# Antibody mutations against a Pseudochrobactrum DUF5666 domain-containing protein

Target sequence: MFSSTGFTQTAESDYQGPVVTSCKTIGTLAAEWDKTSEQWPEITLQAKVKAVHEANPIAVTELCPNQRLQVICLEYDNSALKAGDHVEVSGMLTNSFKGGVVIDPCSTRLQQD

Starting Fv, numbered sequentially along each chain: VH: QVQLVQSGAEVKKPGASVKVSCKASGYIFTRYEINWMRQAPGQGLEWMGWIILNNGKTKYADKFQGRVTFTLDTSISTAYMELSRLRSDDTAVYYCARAHRLEAPALDYWGQGTLVTVSS VL: DVVMTQSPLSLPVTLGQPASISCRSSQSLLDMLGNSALHWYLQKPGQSPQLLIYKASNRFSGVPDRFSGSGSGTDFTLKISRVEAEDVGVYYCMQSLQLPFTFGQGTKLEIK

Here is the predicted structure of the unmutated complex.
Amino acid sequence: MFSSTGFTQTAESDYQGPVVTSCKTIGTLAAEWDKTSEQWPEITLQAKVKAVHEANPIAVTELCPNQRLQVICLEYDNSALKAGDHVEVSGMLTNSFKGGVVIDPCSTRLQQD
Amino acid sequence: QVQLVQSGAEVKKPGASVKVSCKASGYIFTRYEINWMRQAPGQGLEWMGWIILNNGKTKYADKFQGRVTFTLDTSISTAYMELSRLRSDDTAVYYCARAHRLEAPALDYWGQGTLVTVSS
Amino acid sequence: DVVMTQSPLSLPVTLGQPASISCRSSQSLLDMLGNSALHWYLQKPGQSPQLLIYKASNRFSGVPDRFSGSGSGTDFTLKISRVEAEDVGVYYCMQSLQLPFTFGQGTKLEIK
């Protein structure tokens, strides 16, 4: 049974929708989140496409070309994208690999400048 | 809770078609794909193909190309598999499943299976 | 297509004893991020397959720690340190490096 006083505090740890981040701050977000035992957050950011690798079977879209940290978007279909495109990105930030972060699953949508 | 609930068992004659549904709940349906597998009695698992839910694109295993069609109805979070020109060796349990991650996708949630029996 | 070959196909085991299942692929399963696209499933009698191990060595949520996976490249192993009655069923390996996804033939584990 729910406690009348305790459940609100527990509900604050639930995912509250996407966290807005950026190419400059996504690494800090990942590092700070790693200090918790909570599920990795859903995120959104605007980014420039660094490189595209077509699906076989999963597409890989590299983001944030001017950052030392690799930012990798794993998505079903990036066939409309090319390097230099500006995209709105949404997805689940996951455990990173050395020197990078991964958004998986990830979706991209082309933006107009 | 992620759940995939499939339609009930079907008995069909050779030459007919069957349409199996897979209703999803507990997650953002269009963020993932739906895979279809089958398992003939006493035999192993066979991947039939997948449908990408945010754009409707499909990939079918070569064996089923031309006989299988995957469709979806996003308003009710449901995917469909239709197999035509049924033969007795299409008798199998049919499963839908999704992956939790796109990287090296592992099928983490499976429907309960739908037995399709094709007999004359 | 990537061919997945399991051995043994039949595995009678005494309760409390270890069990080991081999899976071999016809080509390397290493993906571009350095992970093995190899997964293990258990299908208990009358049930759907359930994920045990993903990416060769990671236990899925709720899977007991007596299950472990190892291997890389083309050779993979699932181990059960102490077999329990609930472990009875057919074990499958699956590759998801490329389409079509393909499964091994299955290994039927039984208590003798």
């Amino acid at each position: 049974m729910f406690s009348s006083t305790g459940f609100t505090q527990t509900a604050e740890s639930d995912y509250q929708g996407p966290v807005v981040t950026s190419c400059k701050t996504i690494g800090t977000l990942a590092a700070e989140w790693d200090k918790t035992s909570e599920q990795w957050p859903e995120i959104t950011l605007q980014a420039k496409v660094k490189a595209v690798h077509e699906a076989n079977p999963i597409a890989v879209t590299e983001l944030c070309p001017n950052q030392r940290l690799q930012v990798i978007c794993l998505e079903y279909d990036n066939s409309a994208l090319k390097a230099g495109d500006h995209v709105e990105v949404s997805g689940m930030l996951t455990n990173s690999f050395k020197g990078g972060v991964v958004i998986d699953p990830c979706s991209t949508r082309l933006q107009q400048d | 809770q992620v759940q995939l609930v499939q339609s009930g068992a079907e008995v069909k004659k050779p030459g007919a078609s069957v349409k199996v549904s897979c209703k999803a709940s507990g997650y953002i349906f269009t963020r993932y794909e739906i895979n279809w597998m089958r398992q003939a009695p006493g035999q192993g698992l066979e991947w039939m193909g997948w449908i990408i839910l945010n754009n409707g694109k499909t990939k079918y295993a070569d064996k089923f190309q031309g006989r299988v069609t995957f469709t979806l109805d996003t308003s009710i979070s449901t995917a469909y598999m239709e197999l035509s020109r049924l033969r007795s060796d299409d008798t199998a349990v049919y499963y839908c499943a999704r992956a939790h991650r796109l990287e090296a996708p592992a099928l983490d949630y499976w429907g309960q299976g739908t037995l399709v029996t094709v007999s004359s | 297509d990537v061919v997945m070959t399991q051995s043994p196909l039949s595995l009678p085991v005494t309760l409390g004893q270890p069990a080991s299942i081999s899976c071999r692929s016809s080509q390397s399963l290493l993906d571009m991020l350095g992970n093995s696209a190899l997964h293990w499933y258990l299908q208990k009698p009358g049930q759907s397959p359930q994920l045990l191990i993903y990416k060769a060595s990671n236990r899925f949520s709720g899977v007991p720690d007596r299950f472990s996976g190892s291997g890389s490249g083309t050779d993979f192993t699932l181990k059960i340190s102490r077999v329990e009655a609930e472990d009875v069923g057919v074990y499958y390996c699956m590759q998801s490096l490329q389409l079509p996804f393909t499964f091994g033939q299955g290994t039927k584990l039984e208590i003798k």

All structures and outcomes here are computed predictions, not measurements.

## 1. Candidate VH N55→I

Problem: VH N55, in CDR-H2, hydrogen-bonds to target D77. True or false: isoleucine here would boost affinity.

Solution: False; predicted affinity stays level, and the start remains the running best. The pose shifts and isoleucine rests against target Y76. New contacts there may offset those lost with target D77 and P105.

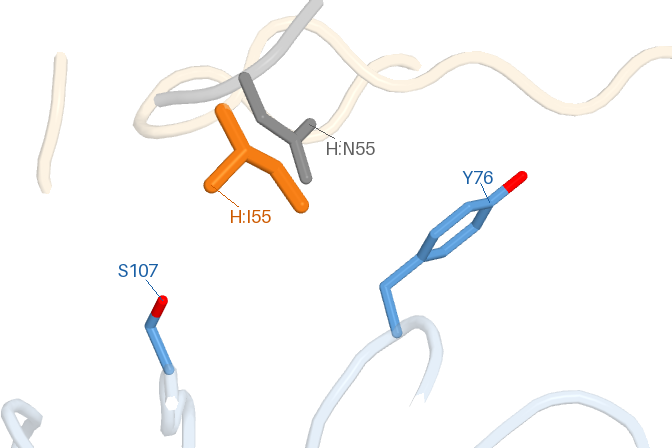
VH N55→I beside target Y76 and S107, with the old side chain gray, the new one orange and target residues blue. Only one of the repeated predictions is pictured each time, with dashes for its possible hydrogen bonds; the text goes by what most predictions agree on, which may be fewer bonds.

## 2. Candidate VH I28→T

Problem: VH I28, in CDR-H1, makes no lasting target contact. Is complex formation favoured or disfavoured by threonine?

Solution: Neither; modelled formation is essentially unaffected, so isoleucine stays. Although the pose shifts, threonine also sits outside the interface, which probably explains the tolerance.

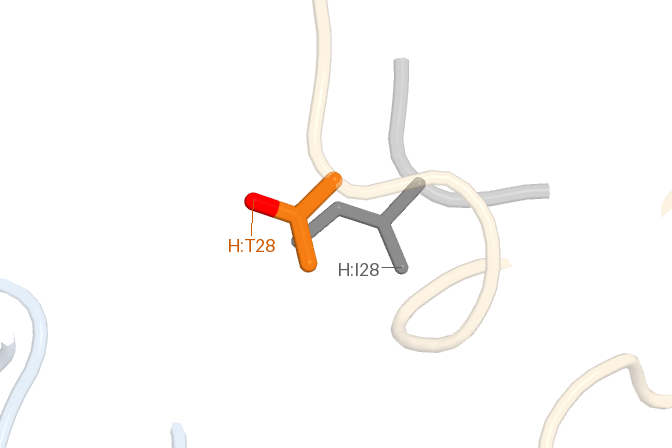
VH I28→T, with no target residue close enough to draw.

## 3. Candidate VL S96→M

Problem: VL S96, in CDR-L3, grazes target P57. Does methionine confer improved recognition?

Solution: No, predicted recognition worsens sharply, and serine stays. No reliable pose emerges, so crowding by the longer side chain is only a possible explanation.

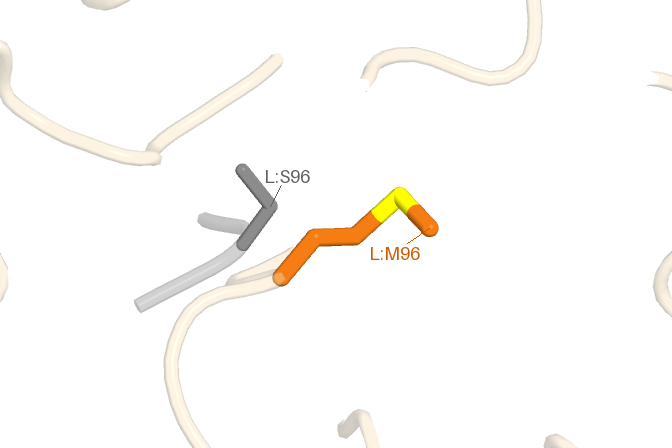
VL S96→M, with no target residue within drawing range.

## 4. Candidate VL L33→F

Problem: VL L33, in CDR-L1, lies against target L74. True or false: phenylalanine would boost affinity.

Solution: True, predicted affinity goes up, making this the running best. Phenylalanine keeps that contact, and VH R101 gains a hydrogen bond to the backbone of target D104. The broader ring probably covers this hydrophobic strand surface better.

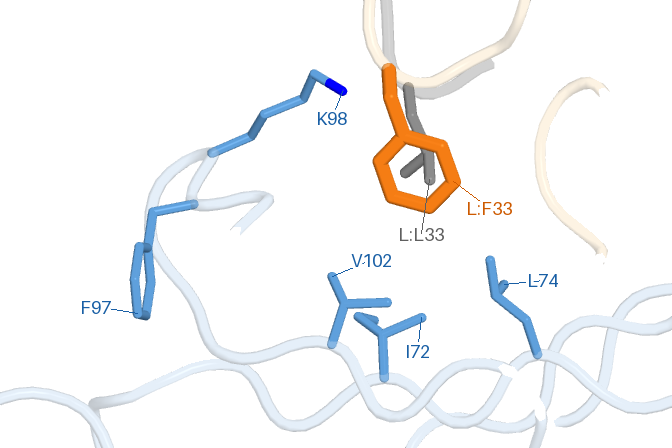
VL L33→F with target I72, L74, F97, K98 and V102.

## 5. Candidate VL L99→Y

Problem: VL L99, in CDR-L3, touches target P57 and forms a backbone hydrogen bond with target N56. Does tyrosine favour or disfavour complex formation?

Solution: Formation is disfavoured in the prediction, so leucine stays. Tyrosine only brushes target P57, and the shifted pose loses the salt bridge between VH K57 and target D77. The ring may be too bulky beside this loop.

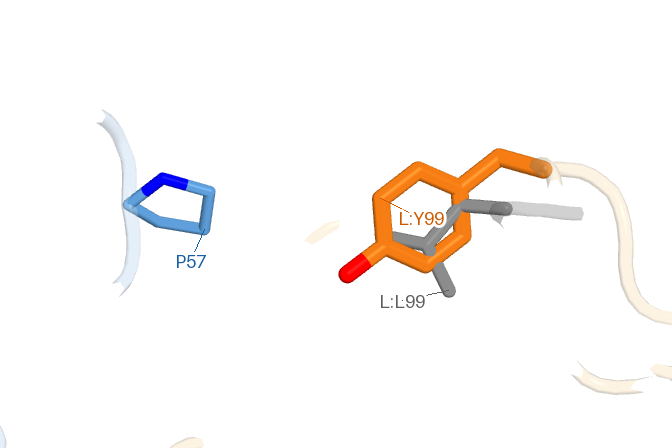
VL L99→Y beside target P57.

## 6. Candidate VL F33→E

Problem: VL F33 rests on target L74. Does glutamate improve recognition?

Solution: No, computed recognition is far worse, and phenylalanine stays. The pose moves, with glutamate just skimming target V102. A charged carboxylate is probably a poor partner for this nonpolar patch.

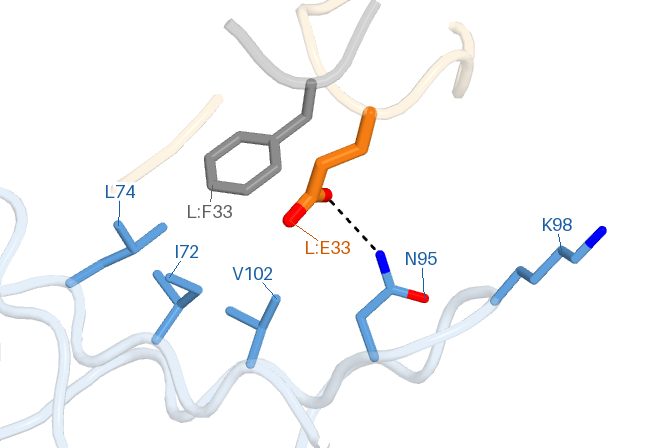
VL F33→E with target I72, L74, N95, K98 and V102.

## 7. Candidate VH E33→A

Problem: VH E33, in CDR-H1, meets target Y76 through packing and both side-chain and backbone hydrogen bonds. True or false: alanine would raise affinity.

Solution: True, expected affinity rises, and alanine joins the running best. It still touches target Y76, without the hydrogen bonds. Those bonds may not have repaid the cost of stripping water from a charged group.

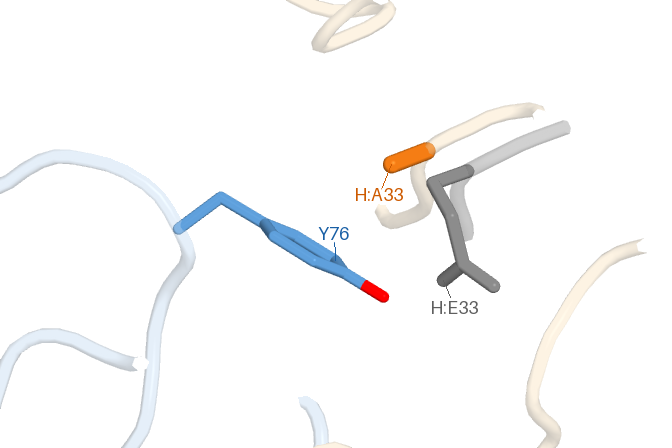
VH E33→A beside target Y76.

## 8. Candidate VL F33→V

Problem: In the running best, VL F33 now contacts target L74, F97 and V102. Is complex formation favoured or disfavoured by valine?

Solution: Disfavoured, as modelled, so phenylalanine is kept. Valine holds no consistent contact, suggesting that this position needs reach as well as hydrophobicity.

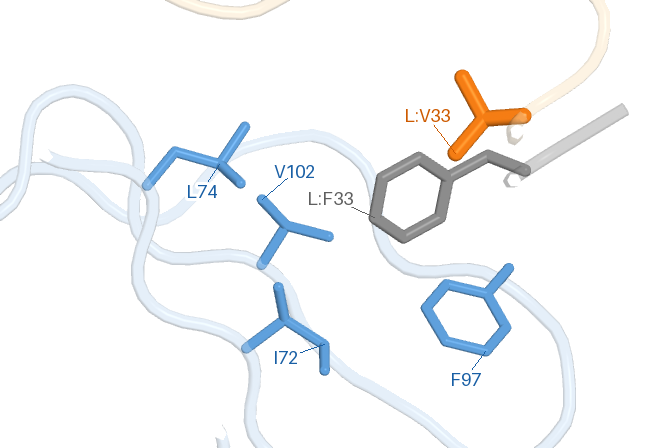
VL F33→V with target I72, L74, F97 and V102.

## 9. Candidate VH D108→A

Problem: VH D108, in CDR-H3, has no persistent target contact. Does alanine confer improved recognition?

Solution: Yes, predicted recognition improves, and this becomes the running best. Alanine also stays off the target, so direct contacts cannot explain the gain. Elsewhere, VH R31 gains a hydrogen bond to target S107, and VH E103 no longer sits near the like charge of target D104. An indirect effect on loop shape or charge is plausible.

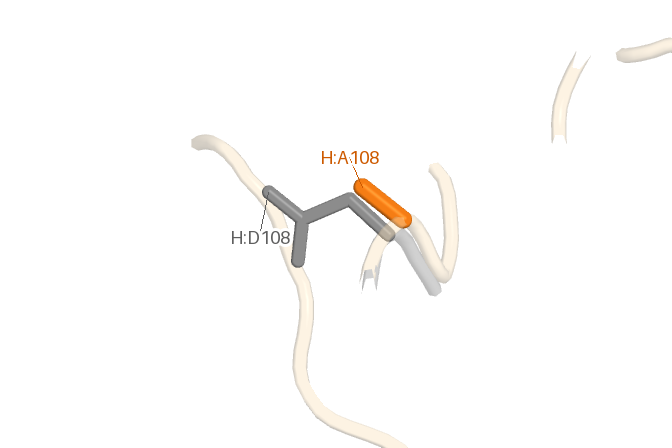
VH D108→A, with no target residue near enough to show.

## 10. Candidate VH N54→S

Problem: VH N54, in CDR-H2, lacks a stable target contact. True or false: serine would boost affinity.

Solution: False; computed affinity stays level, and asparagine remains. Serine finds no partner either, so the exchange probably matters little to the interface.

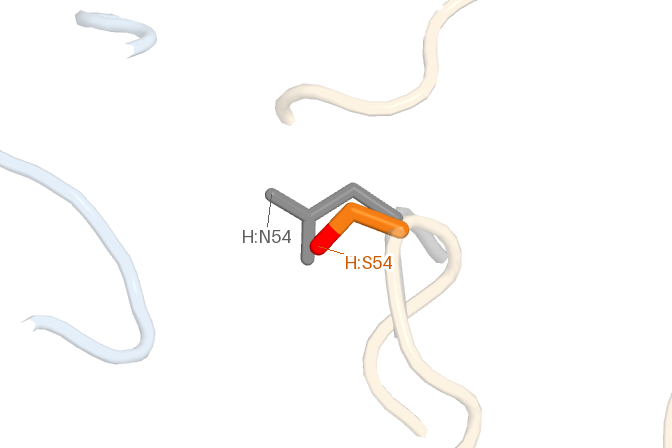
VH N54→S, with no target residue close enough to appear.

## 11. Candidate VH N55→H

Problem: VH N55 still hydrogen-bonds to target D77. Does histidine favour or disfavour complex formation?

Solution: Neither; predicted formation is about the same, and the running best stands. Histidine loses the bond, but VH N54 forms one with target D77, perhaps compensating.

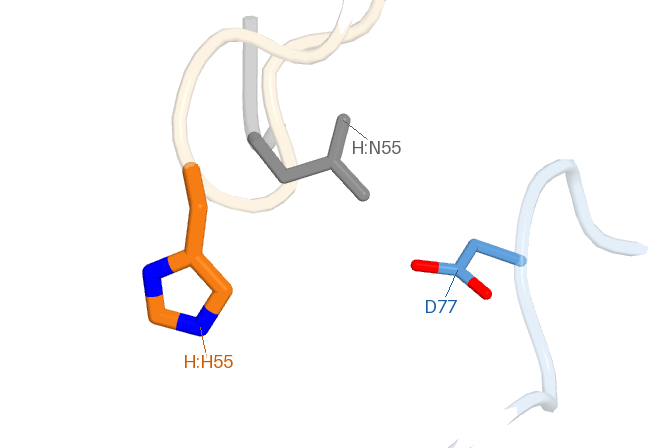
VH N55→H beside target D77.

## 12. Candidate VL M32→I

Problem: VL M32, in CDR-L1, leans on target V60. Does isoleucine improve recognition?

Solution: No; modelled recognition is essentially unaffected, so methionine stays. Isoleucine scarcely reaches target V60, suggesting that close packing here contributes little.

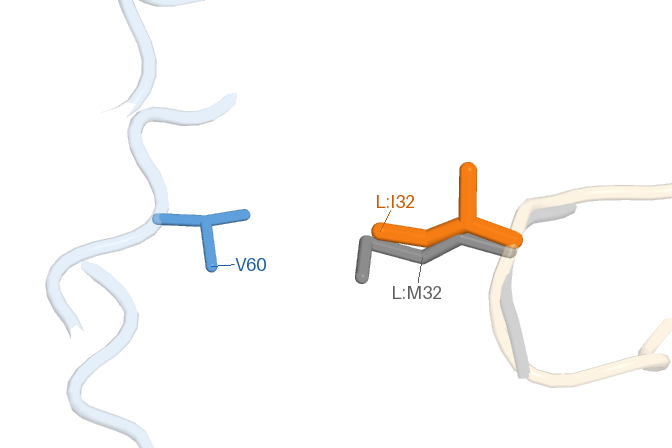
VL M32→I beside target V60.

## 13. Candidate VH R31→N

Problem: VH R31, in CDR-H1, forms a salt bridge with target E42, hydrogen-bonds to target S90 and S107, and touches target P105. True or false: asparagine would raise affinity.

Solution: False; predicted affinity holds level, and arginine stays. In a shifted pose, asparagine hydrogen-bonds to the backbone of target S90 and nestles against target P105, C106 and S107. These contacts may make up for the salt bridge.

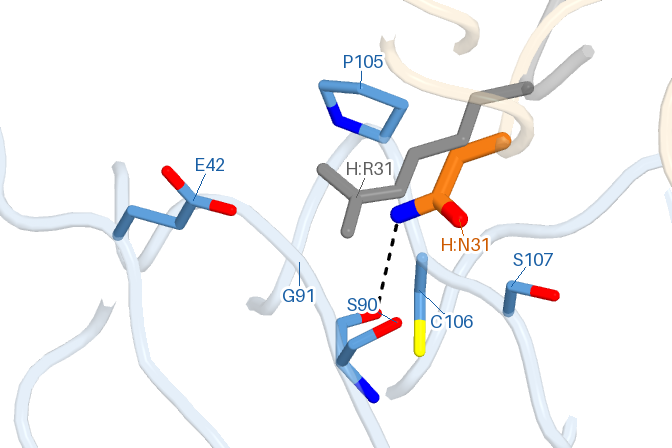
VH R31→N with target E42, S90, G91, P105, C106 and S107.

## 14. Candidate VH L102→F

Problem: VH L102, in CDR-H3, sits among target I58, L74, E75, Y76 and P105, with a backbone hydrogen bond to target D104. Is complex formation favoured or disfavoured by phenylalanine?

Solution: Neither; computed formation hardly changes, so leucine stays. Phenylalanine keeps the same contacts, suggesting that the site accommodates either hydrophobic side chain.

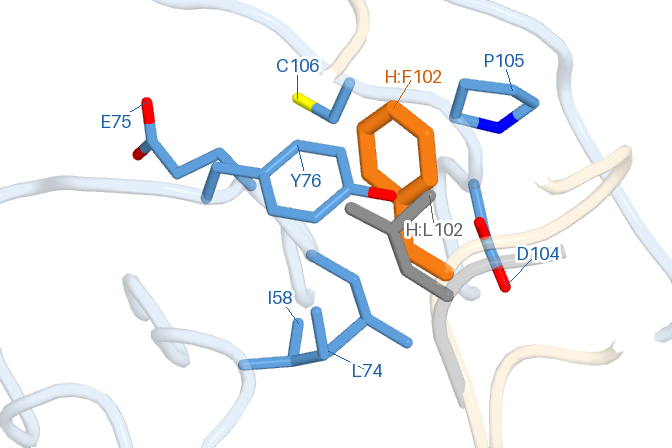
VH L102→F with target I58, L74, E75, Y76, D104, P105 and C106.

## What the target wants from a binder

The best design carries VL L33→F, VH E33→A and VH D108→A, and is predicted to bind far better than the start.

Its sequence: VH: QVQLVQSGAEVKKPGASVKVSCKASGYIFTRYAINWMRQAPGQGLEWMGWIILNNGKTKYADKFQGRVTFTLDTSISTAYMELSRLRSDDTAVYYCARAHRLEAPALAYWGQGTLVTVSS VL: DVVMTQSPLSLPVTLGQPASISCRSSQSLLDMFGNSALHWYLQKPGQSPQLLIYKASNRFSGVPDRFSGSGSGTDFTLKISRVEAEDVGVYYCMQSLQLPFTFGQGTKLEIK

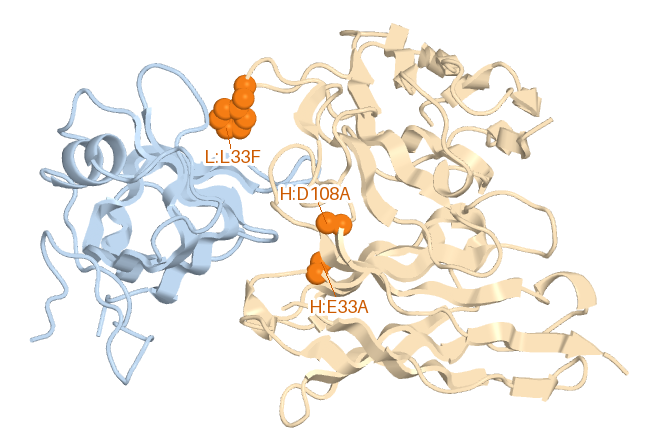
The final complex, with the target pale blue, the binder pale orange and side chains differing from the start as orange spheres.

The predictions favour a hydrophobic centre, with leucine or phenylalanine at VH 102 against target L74 and Y76. At VL 33, phenylalanine outperforms leucine, valine and especially glutamate. Around target Y76, where VH W50 and I52 also pack, alanine is preferred to glutamate at VH 33.

Polar contacts surround this centre: VH R101, L102 and E103 hydrogen-bond to target D104, and VH K57 pairs with target D77. VH 31 and 55 tolerate the replacements tried, while VH 108, away from the contact surface, does better as alanine than aspartate.

The modelled results argue against a short or acidic side chain at VL 33, and against added bulk near target P57, where they favour keeping VL S96 and L99.